# A nanobody against a MoaD/ThiS family protein

The target was a MoaD/ThiS family protein from Alphaproteobacteria.

Target sequence: MMQVTVRAWGNLRRFMPDGEGSAAVQVPDGATIDDLAVQLDMQHDLWAAAVNGAVVPFTTRLNTGDQVFLFDHLHGG

Starting nanobody, numbered sequentially along the chain: QVQLQESGGGLVQAGGSLRLSCAASGITLDNALLAWYRQTPGKQRERIAIIQTDNSTKYVDSVKGRFTISRDDAKNTMYLQMNSLIPEDTAVYYCNLISVGITDATPFWGRGTQVTVSS

This is the structural model for those sequences.
Amino acid sequence: MMQVTVRAWGNLRRFMPDGEGSAAVQVPDGATIDDLAVQLDMQHDLWAAAVNGAVVPFTTRLNTGDQVFLFDHLHGG
Amino acid sequence: QVQLQESGGGLVQAGGSLRLSCAASGITLDNALLAWYRQTPGKQRERIAIIQTDNSTKYVDSVKGRFTISRDDAKNTMYLQMNSLIPEDTAVYYCNLISVGITDATPFWGRGTQVTVSS
């Protein structure tokens, strides 16, 4: 298991622990953005993802300590 | 400072085509989330198309097959090709750019361009 920090934009916040905008999340070693989305039940609502400030494909593998930002929509709040 | 400028709107007959442009300045497109939105009077602005940095796209059903979003990073410009236009496509069209940071994201909006489709 490894830990990443997940931030959720917009309506994805409803899937986050305590409804907060960010949380530490434990994922299996070698997990991708797709795997993280499934674990958080976001897979049907996820539109884009960024890791450490870079927009990335959902097949991107995660590393311990990654800052993950997940987006459901492009319109502001 | 960051500015987005839409162009290419206007009046067109049903069945016609328009190509909208969104030129960005003060920011590059290479790490941005890009979308087109539209708004009719009395309704909330709706997302209609998104394009990602790998050129993958998503569309709402009402425009799928008729509209094509694209980007040209060398010209710092996003496009929306609108074909087979119908009166229901009449709206103000907005480009949207989200600049993504490590811990935050900043949305930018253009001023909008009017598209009017007459029968």

All structures and outcomes described here were computed, and none was measured in an experiment.

## CDR1 and CDR3 around the target's F69 and F71

Step 1 applied L33I and T103D to the starting design, which served as the reference, meaning the best design so far. In the binder's CDR1, L33 lay against the target's A48, V55 and F71, while T103 in CDR3 rested on the target's R7. The modelled interface deteriorated, so the pair was dropped. I33 kept the same partners, and D103 formed a backbone hydrogen bond to R7, but the binder's I102 left the target's Q67. Isoleucine branches closer to the backbone than leucine and may have fitted less well, though either swap could have been responsible.

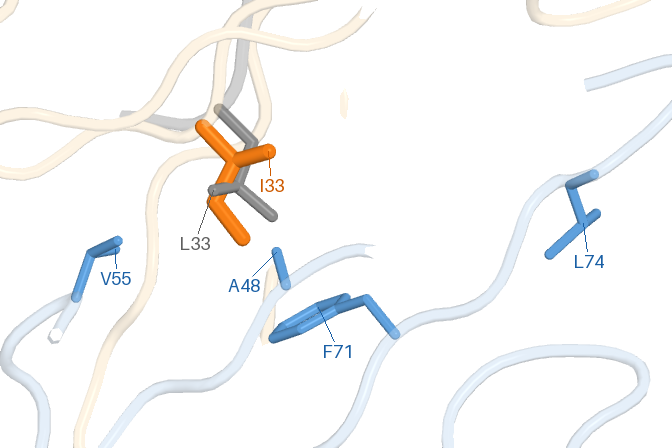
L33I near the target's A48, V55, F71 and L74, with the old side chain gray, the new one orange and target residues blue. Only one of the repeated predictions is pictured each time, with dashes for its possible hydrogen bonds; the text counts only contacts that most of the models share.

Step 2 was D104N, at a CDR3 residue that only grazed the target's F69. Predicted binding was essentially unchanged, and the reference stood. N104 remained just as peripheral, suggesting that the negative charge mattered little. Elsewhere, the binder's Y37 and K58 lost hydrogen bonds to the target's backbone at no evident cost.

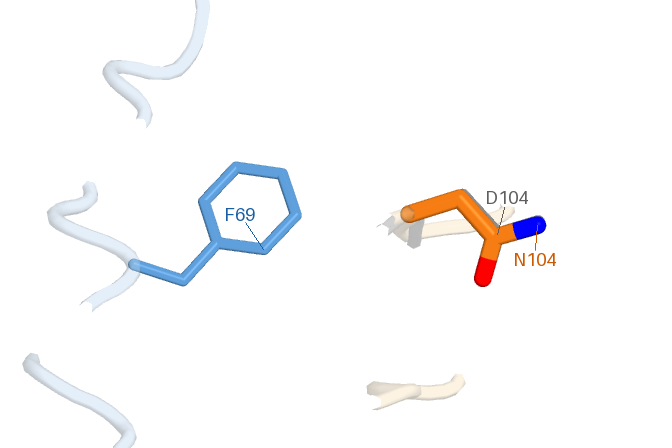
D104N beside the target's F69.

Step 3 introduced L33P, replacing the leucine that met the target's A48, V55 and F71. This was predicted to diminish binding sharply and was discarded. The complex could not be modelled reliably, leaving no new contacts to read. Proline lacks leucine's reach and constrains the backbone, and either feature could have upset the fit.

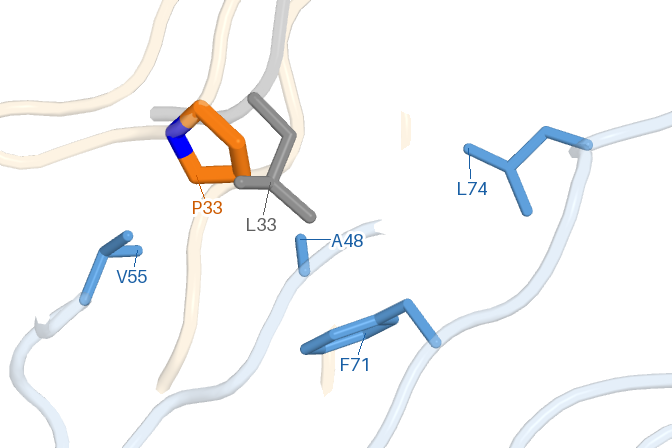
L33P with the target's A48, V55, F71 and L74.

Step 4 combined L33F, at the same hydrophobic patch, with I98P, where a CDR3 isoleucine leaned on the target's L74. The modelled interface deteriorated severely, and neither swap was kept. No trustworthy binding arrangement emerged. Phenylalanine might have crowded the patch, or proline might have distorted the base of CDR3.

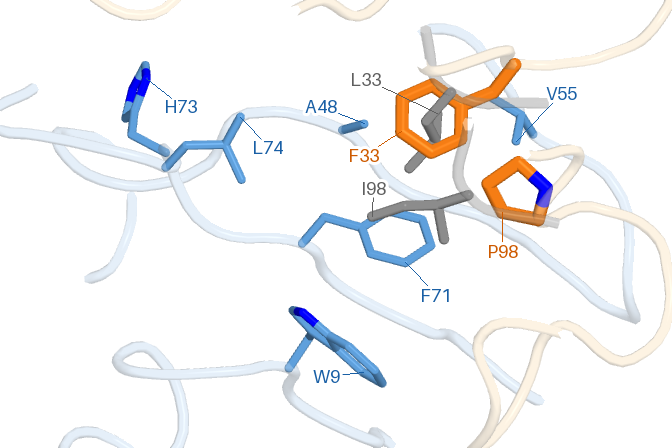
L33F and I98P among the target's W9, A48, V55, F71, H73 and L74.

In step 5, D104T revisited the aspartate at the edge of the target's F69. The modelled interface held roughly level, and the reference was retained. T104 also just brushed F69, so this position seemed tolerant of small polar residues. As in step 2, the binder's Y37 parted from the target's H75, hinting that this contact was dispensable.

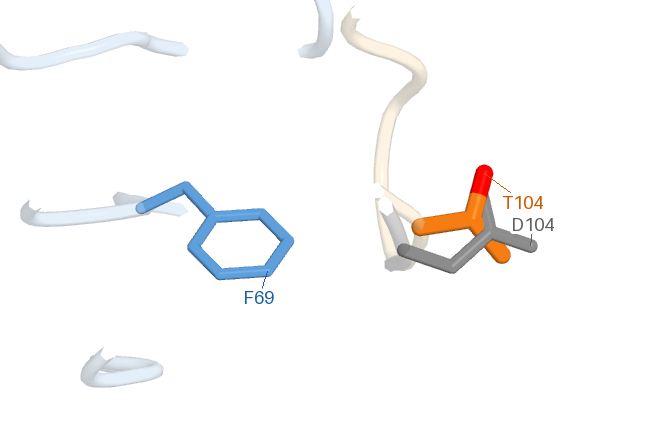
D104T next to the target's F69.

Step 6 tried A105P in CDR3, where alanine's methyl group nestled among the target's W9, F69 and F71. Binding was predicted to diminish, and the swap was set aside. P105 still met W9 and F71 but not F69, while the binder's V100 lost F71 and its I102 lost the target's N52. The rigid ring probably shifted the loop, and a new salt bridge from the binder's D104 to the target's R7 did not compensate.

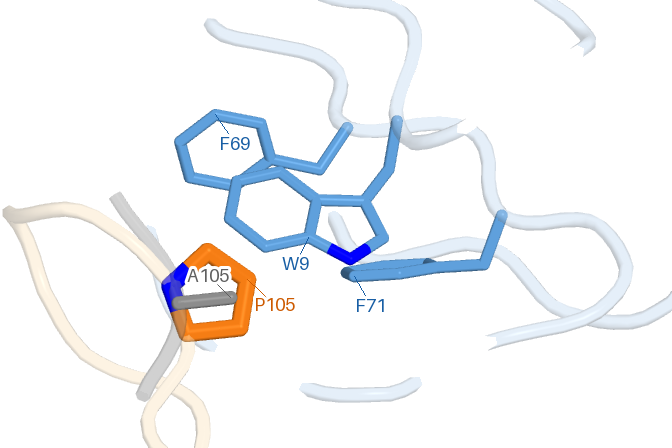
A105P with the target's W9, F69 and F71.

## The target's G53–V55 loop and neighbouring strands

Step 7 made N31D in CDR1, where asparagine hydrogen-bonded to the backbone of the target's G53 and V55. The modelled interface deteriorated, leaving the reference in place. D31 lost those bonds and only skimmed V55, and the binder's L33 also came away from V55. Asparagine's amide can donate hydrogen bonds to backbone carbonyls, whereas a charged aspartate can only accept them, which likely explained the loss.

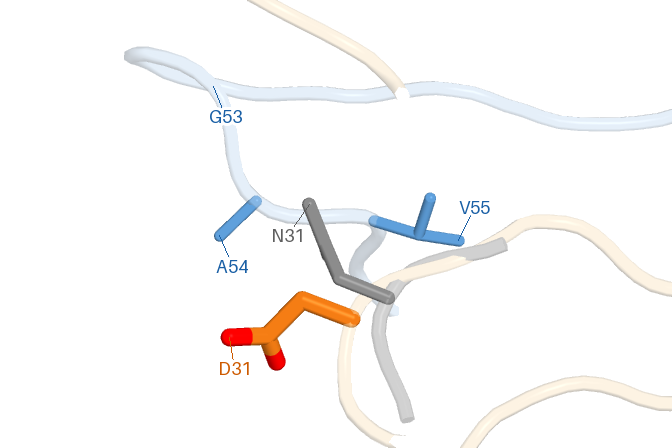
N31D beside the target's G53, A54 and V55.

Step 8 paired L33A with G101L. The binder's L33 covered the target's A48, V55 and F71, while G101 in CDR3 made only glancing contact with the target's G53 and F69. Predicted binding diminished steeply, and the pair was rejected. With no dependable model of the complex, the cause remained open: alanine may have left a hollow over the patch, or leucine may have strained the loop at 101.

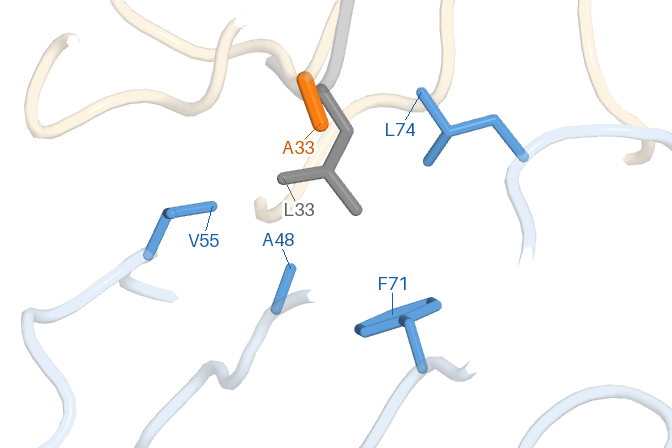
L33A, with the variant laid onto the reference's pose, near the target's A48, V55, F71 and L74.

Step 9 brought in G101M and T103W, replacing the glycine on the fringe of the target's G53 and F69 and the threonine against its R7. The result was a poorer modelled interface, so the reference stayed. M101 remained marginal, but W103 spread across the target's T5, V6, R7, Q67 and V68 and made a backbone hydrogen bond to R7. The contacts did not explain the decline. Losing glycine's flexibility was one possible cost, and broader contact was evidently no guarantee of a better prediction.

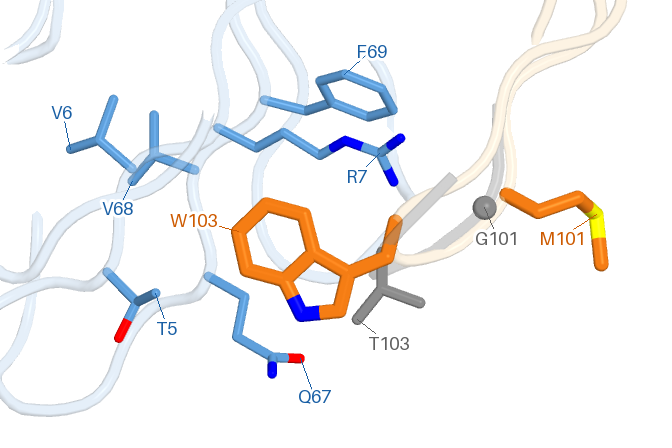
T103W and G101M with the target's T5, V6, R7, Q67, V68 and F69.

Step 10 tested L33S alone, again at the leucine facing the target's A48, V55 and F71. The swap was predicted to diminish binding greatly and went no further. The binder could not be placed with any certainty. A small polar serine is ill suited to covering nonpolar side chains, and the variants at 33 together suggested that both leucine's hydrophobicity and its shape mattered.

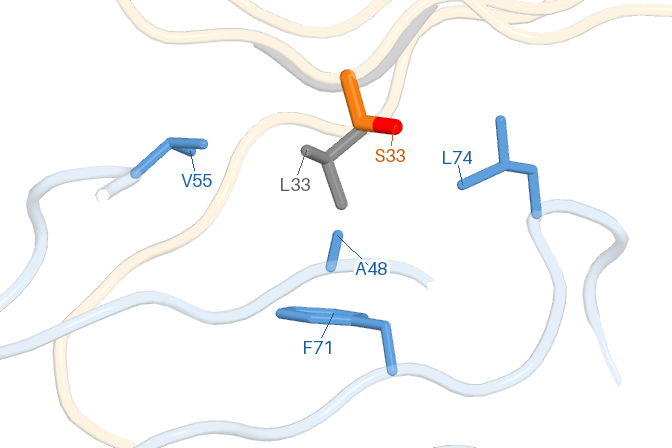
L33S, with the variant superimposed on the reference's pose, by the target's A48, V55, F71 and L74.

In step 11, A105S added a hydroxyl to the alanine lying among the target's W9, F69 and F71. The modelled interface deteriorated, and alanine was retained. S105 held on to F71 but lost W9 and F69. Burying a hydroxyl without a hydrogen-bond partner is costly, so these aromatic surroundings probably favored a plain methyl group.

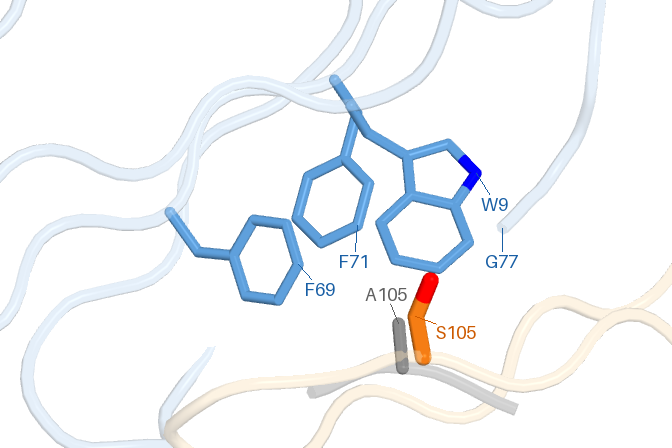
A105S with the target's W9, F69, F71 and G77.

Step 12 joined N31D to G101S, changing the asparagine bonded to the target's G53 and V55 backbone and the glycine that skirted G53 and F69. Together they were predicted to diminish binding, and both were dropped. D31 merely brushed the target's G53, A54 and V55, while S101 stayed peripheral. Since N31D had been unfavorable alone, it could have accounted for this result, leaving the effect of G101S unknown.

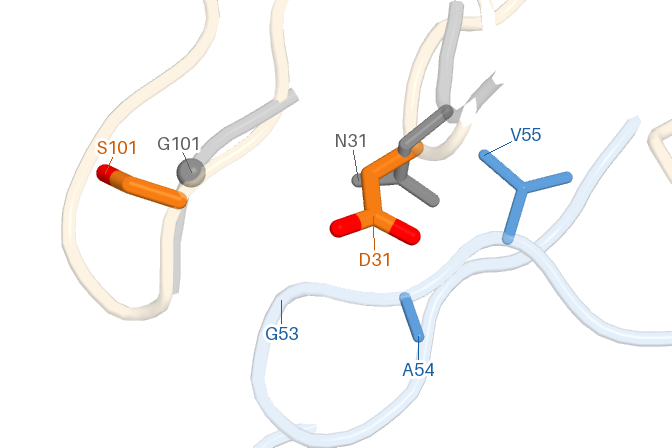
N31D and G101S near the target's G53, A54 and V55.

Step 13 combined N31T with I102M. The binder's N31 was bonded to the target's G53 and V55 backbone, and I102 in CDR3 lay against the target's N52 and Q67. Again the modelled interface deteriorated and the reference stood. T31 had only faint contact with V55, and M102 kept N52 but lost Q67. Threonine's hydroxyl can donate a hydrogen bond but may have been too short to reach, although the methionine could have shared the blame.

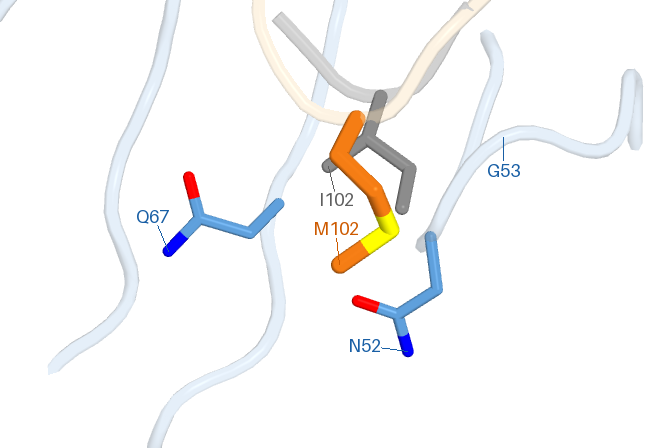
I102M with the target's N52, G53 and Q67.

Step 14 made N31G and A105I, altering both the link to the target's G53–V55 backbone and the methyl group among its W9, F69 and F71. A large drop in predicted binding ruled the pair out. No credible complex was obtained. Glycine removed the bonding amide, and isoleucine may have been too bulky for the aromatic site, but their effects could not be separated.

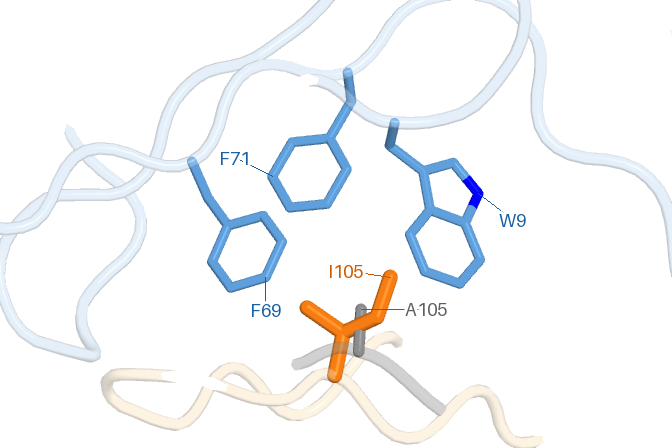
A105I among the target's W9, F69 and F71.

## CDR2 and the target's W47 and H73

Step 15 paired K58N with T103V. In CDR2, K58 hydrogen-bonded to the backbone of the target's L46 and lay along its W47, while T103 in CDR3 rested on the target's R7. The modelled interface improved, and this variant became the reference.

The binder shifted its pose. N58 now touched and hydrogen-bonded to the target's H73, and V103 kept R7 while adding a backbone hydrogen bond to it. The binder's L33 gained the target's W47, and its Y37 left the target's L74 and H75. A short amide may have suited H73, and valine may have suited the nonpolar stem of R7, but neither swap was tested alone. The backbone bond had also appeared with D103 and W103, so it was not sufficient for a gain.

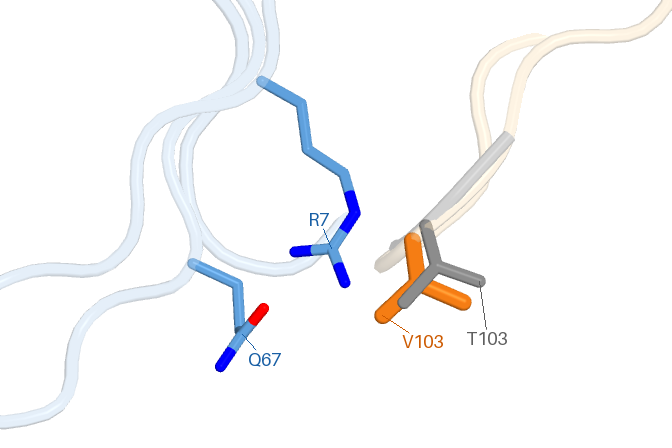
T103V beside the target's R7 and Q67.

Step 16 applied N58Y to the new reference, replacing the asparagine bonded to the target's H73. This was predicted to diminish binding, so N58 stayed. Y58 settled against the target's W47 and lost H73, while the binder's framework residue R47 lost its hydrogen bond to the backbone of the target's D72. Like the original lysine, tyrosine may have been too long to engage H73 as asparagine did.

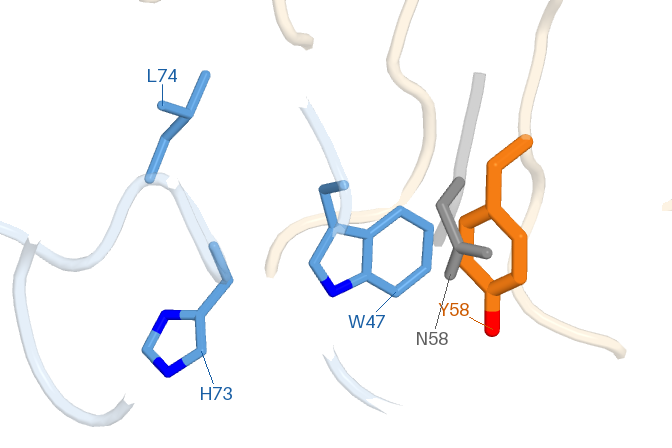
N58Y with the target's W47, H73 and L74.

Step 17 was I50T, at a CDR2 isoleucine that now spanned the target's W47 and L74. The modelled interface deteriorated, and the swap was not kept. T50 reached only W47, and the binder's R47 lost both L74 and its bond to the target's D72 backbone. The smaller, more polar threonine probably could not bridge these hydrophobic side chains.

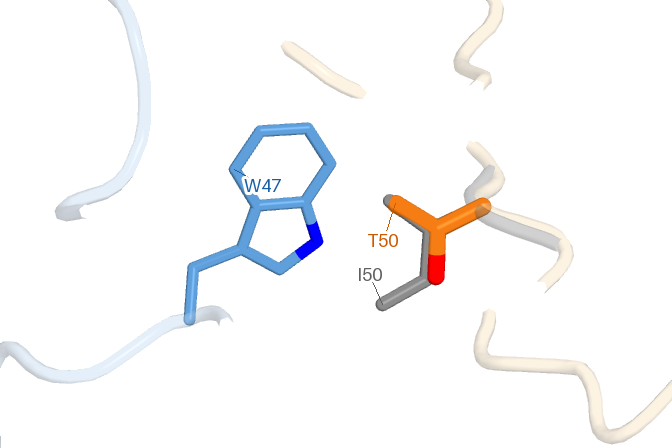
I50T near the target's W47, with the old binder laid onto the new pose.

## CDR1 and CDR2 along the target's W47–V55 stretch

Step 18 introduced N31V. In this reference, the binder's N31 touched the target's A54 as well as bonding to the G53 and V55 backbone. Predicted binding diminished markedly, and asparagine was retained. V31 only grazed V55, while the binder's I50 lost the target's L74 and its I98 lost the target's W9. Valine's side chain cannot hydrogen-bond, and its result supported the inference that asparagine's amide helped position the whole binder.

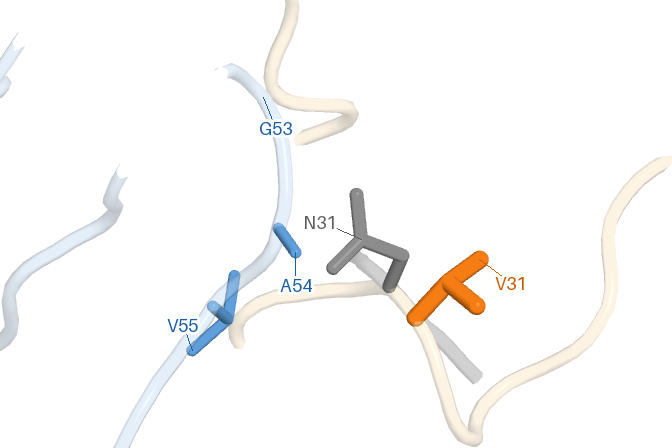
N31V beside the target's G53, A54 and V55.

Step 19 tried I51T, at a CDR2 residue that scarcely reached the target's W47. The swap was predicted to boost binding and was carried into the reference. T51 was equally remote from W47, so the contacts offered no explanation. An indirect effect on the shape of CDR2 was possible.

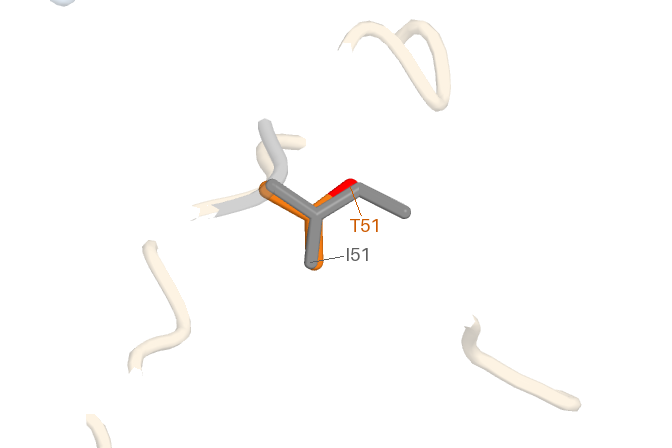
I51T, with no target residue close enough to be drawn.

## What this target wants from a binder

The best design carried I51T, K58N and T103V. Its modelled interface was far better than the starting one, although the prediction was only moderately confident.

Final sequence: QVQLQESGGGLVQAGGSLRLSCAASGITLDNALLAWYRQTPGKQRERIAITQTDNSTNYVDSVKGRFTISRDDAKNTMYLQMNSLIPEDTAVYYCNLISVGIVDATPFWGRGTQVTVSS

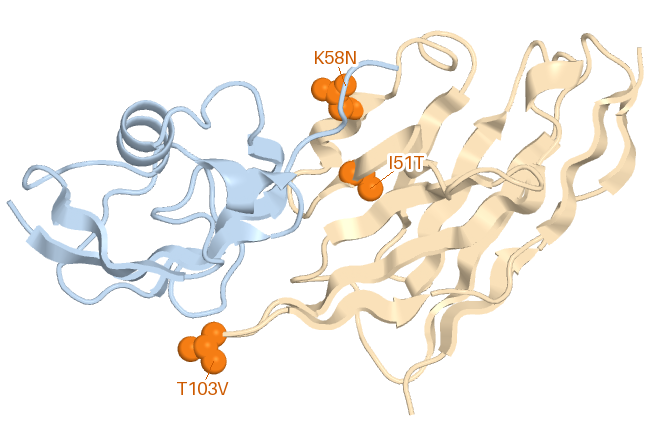
The whole final complex, with the target pale blue, the binder pale orange and side chains that differ from the start as orange spheres.

The predictions favored a close hydrophobic fit held in place by specific hydrogen bonds. On the binder, that meant leucine at 33 over the target's W47, A48, V55 and F71, isoleucine at 50 across its W47 and L74, and a small, nonpolar alanine at 105 among its W9, F69 and F71. The binder's I98, V100, I102 and P107 extended this nonpolar surface, though none was tested alone.

For polar contacts, the predictions favored asparagine at 31 for the target's G53 and V55 backbone, and asparagine at 58 for its H73. The binder's R47, never swapped, added a salt bridge to the target's D72. Valine at 103 was favored in company with N58, and threonine at 51 for reasons that remained unclear. Position 104 tolerated asparagine or threonine.

The predictions argued against replacing the amide at 31, putting proline or serine at 33 or 105, using threonine at 50, or placing tyrosine at 58. Variants that replaced G101 also fared worse, but always alongside another swap, so the case for keeping that glycine was less certain.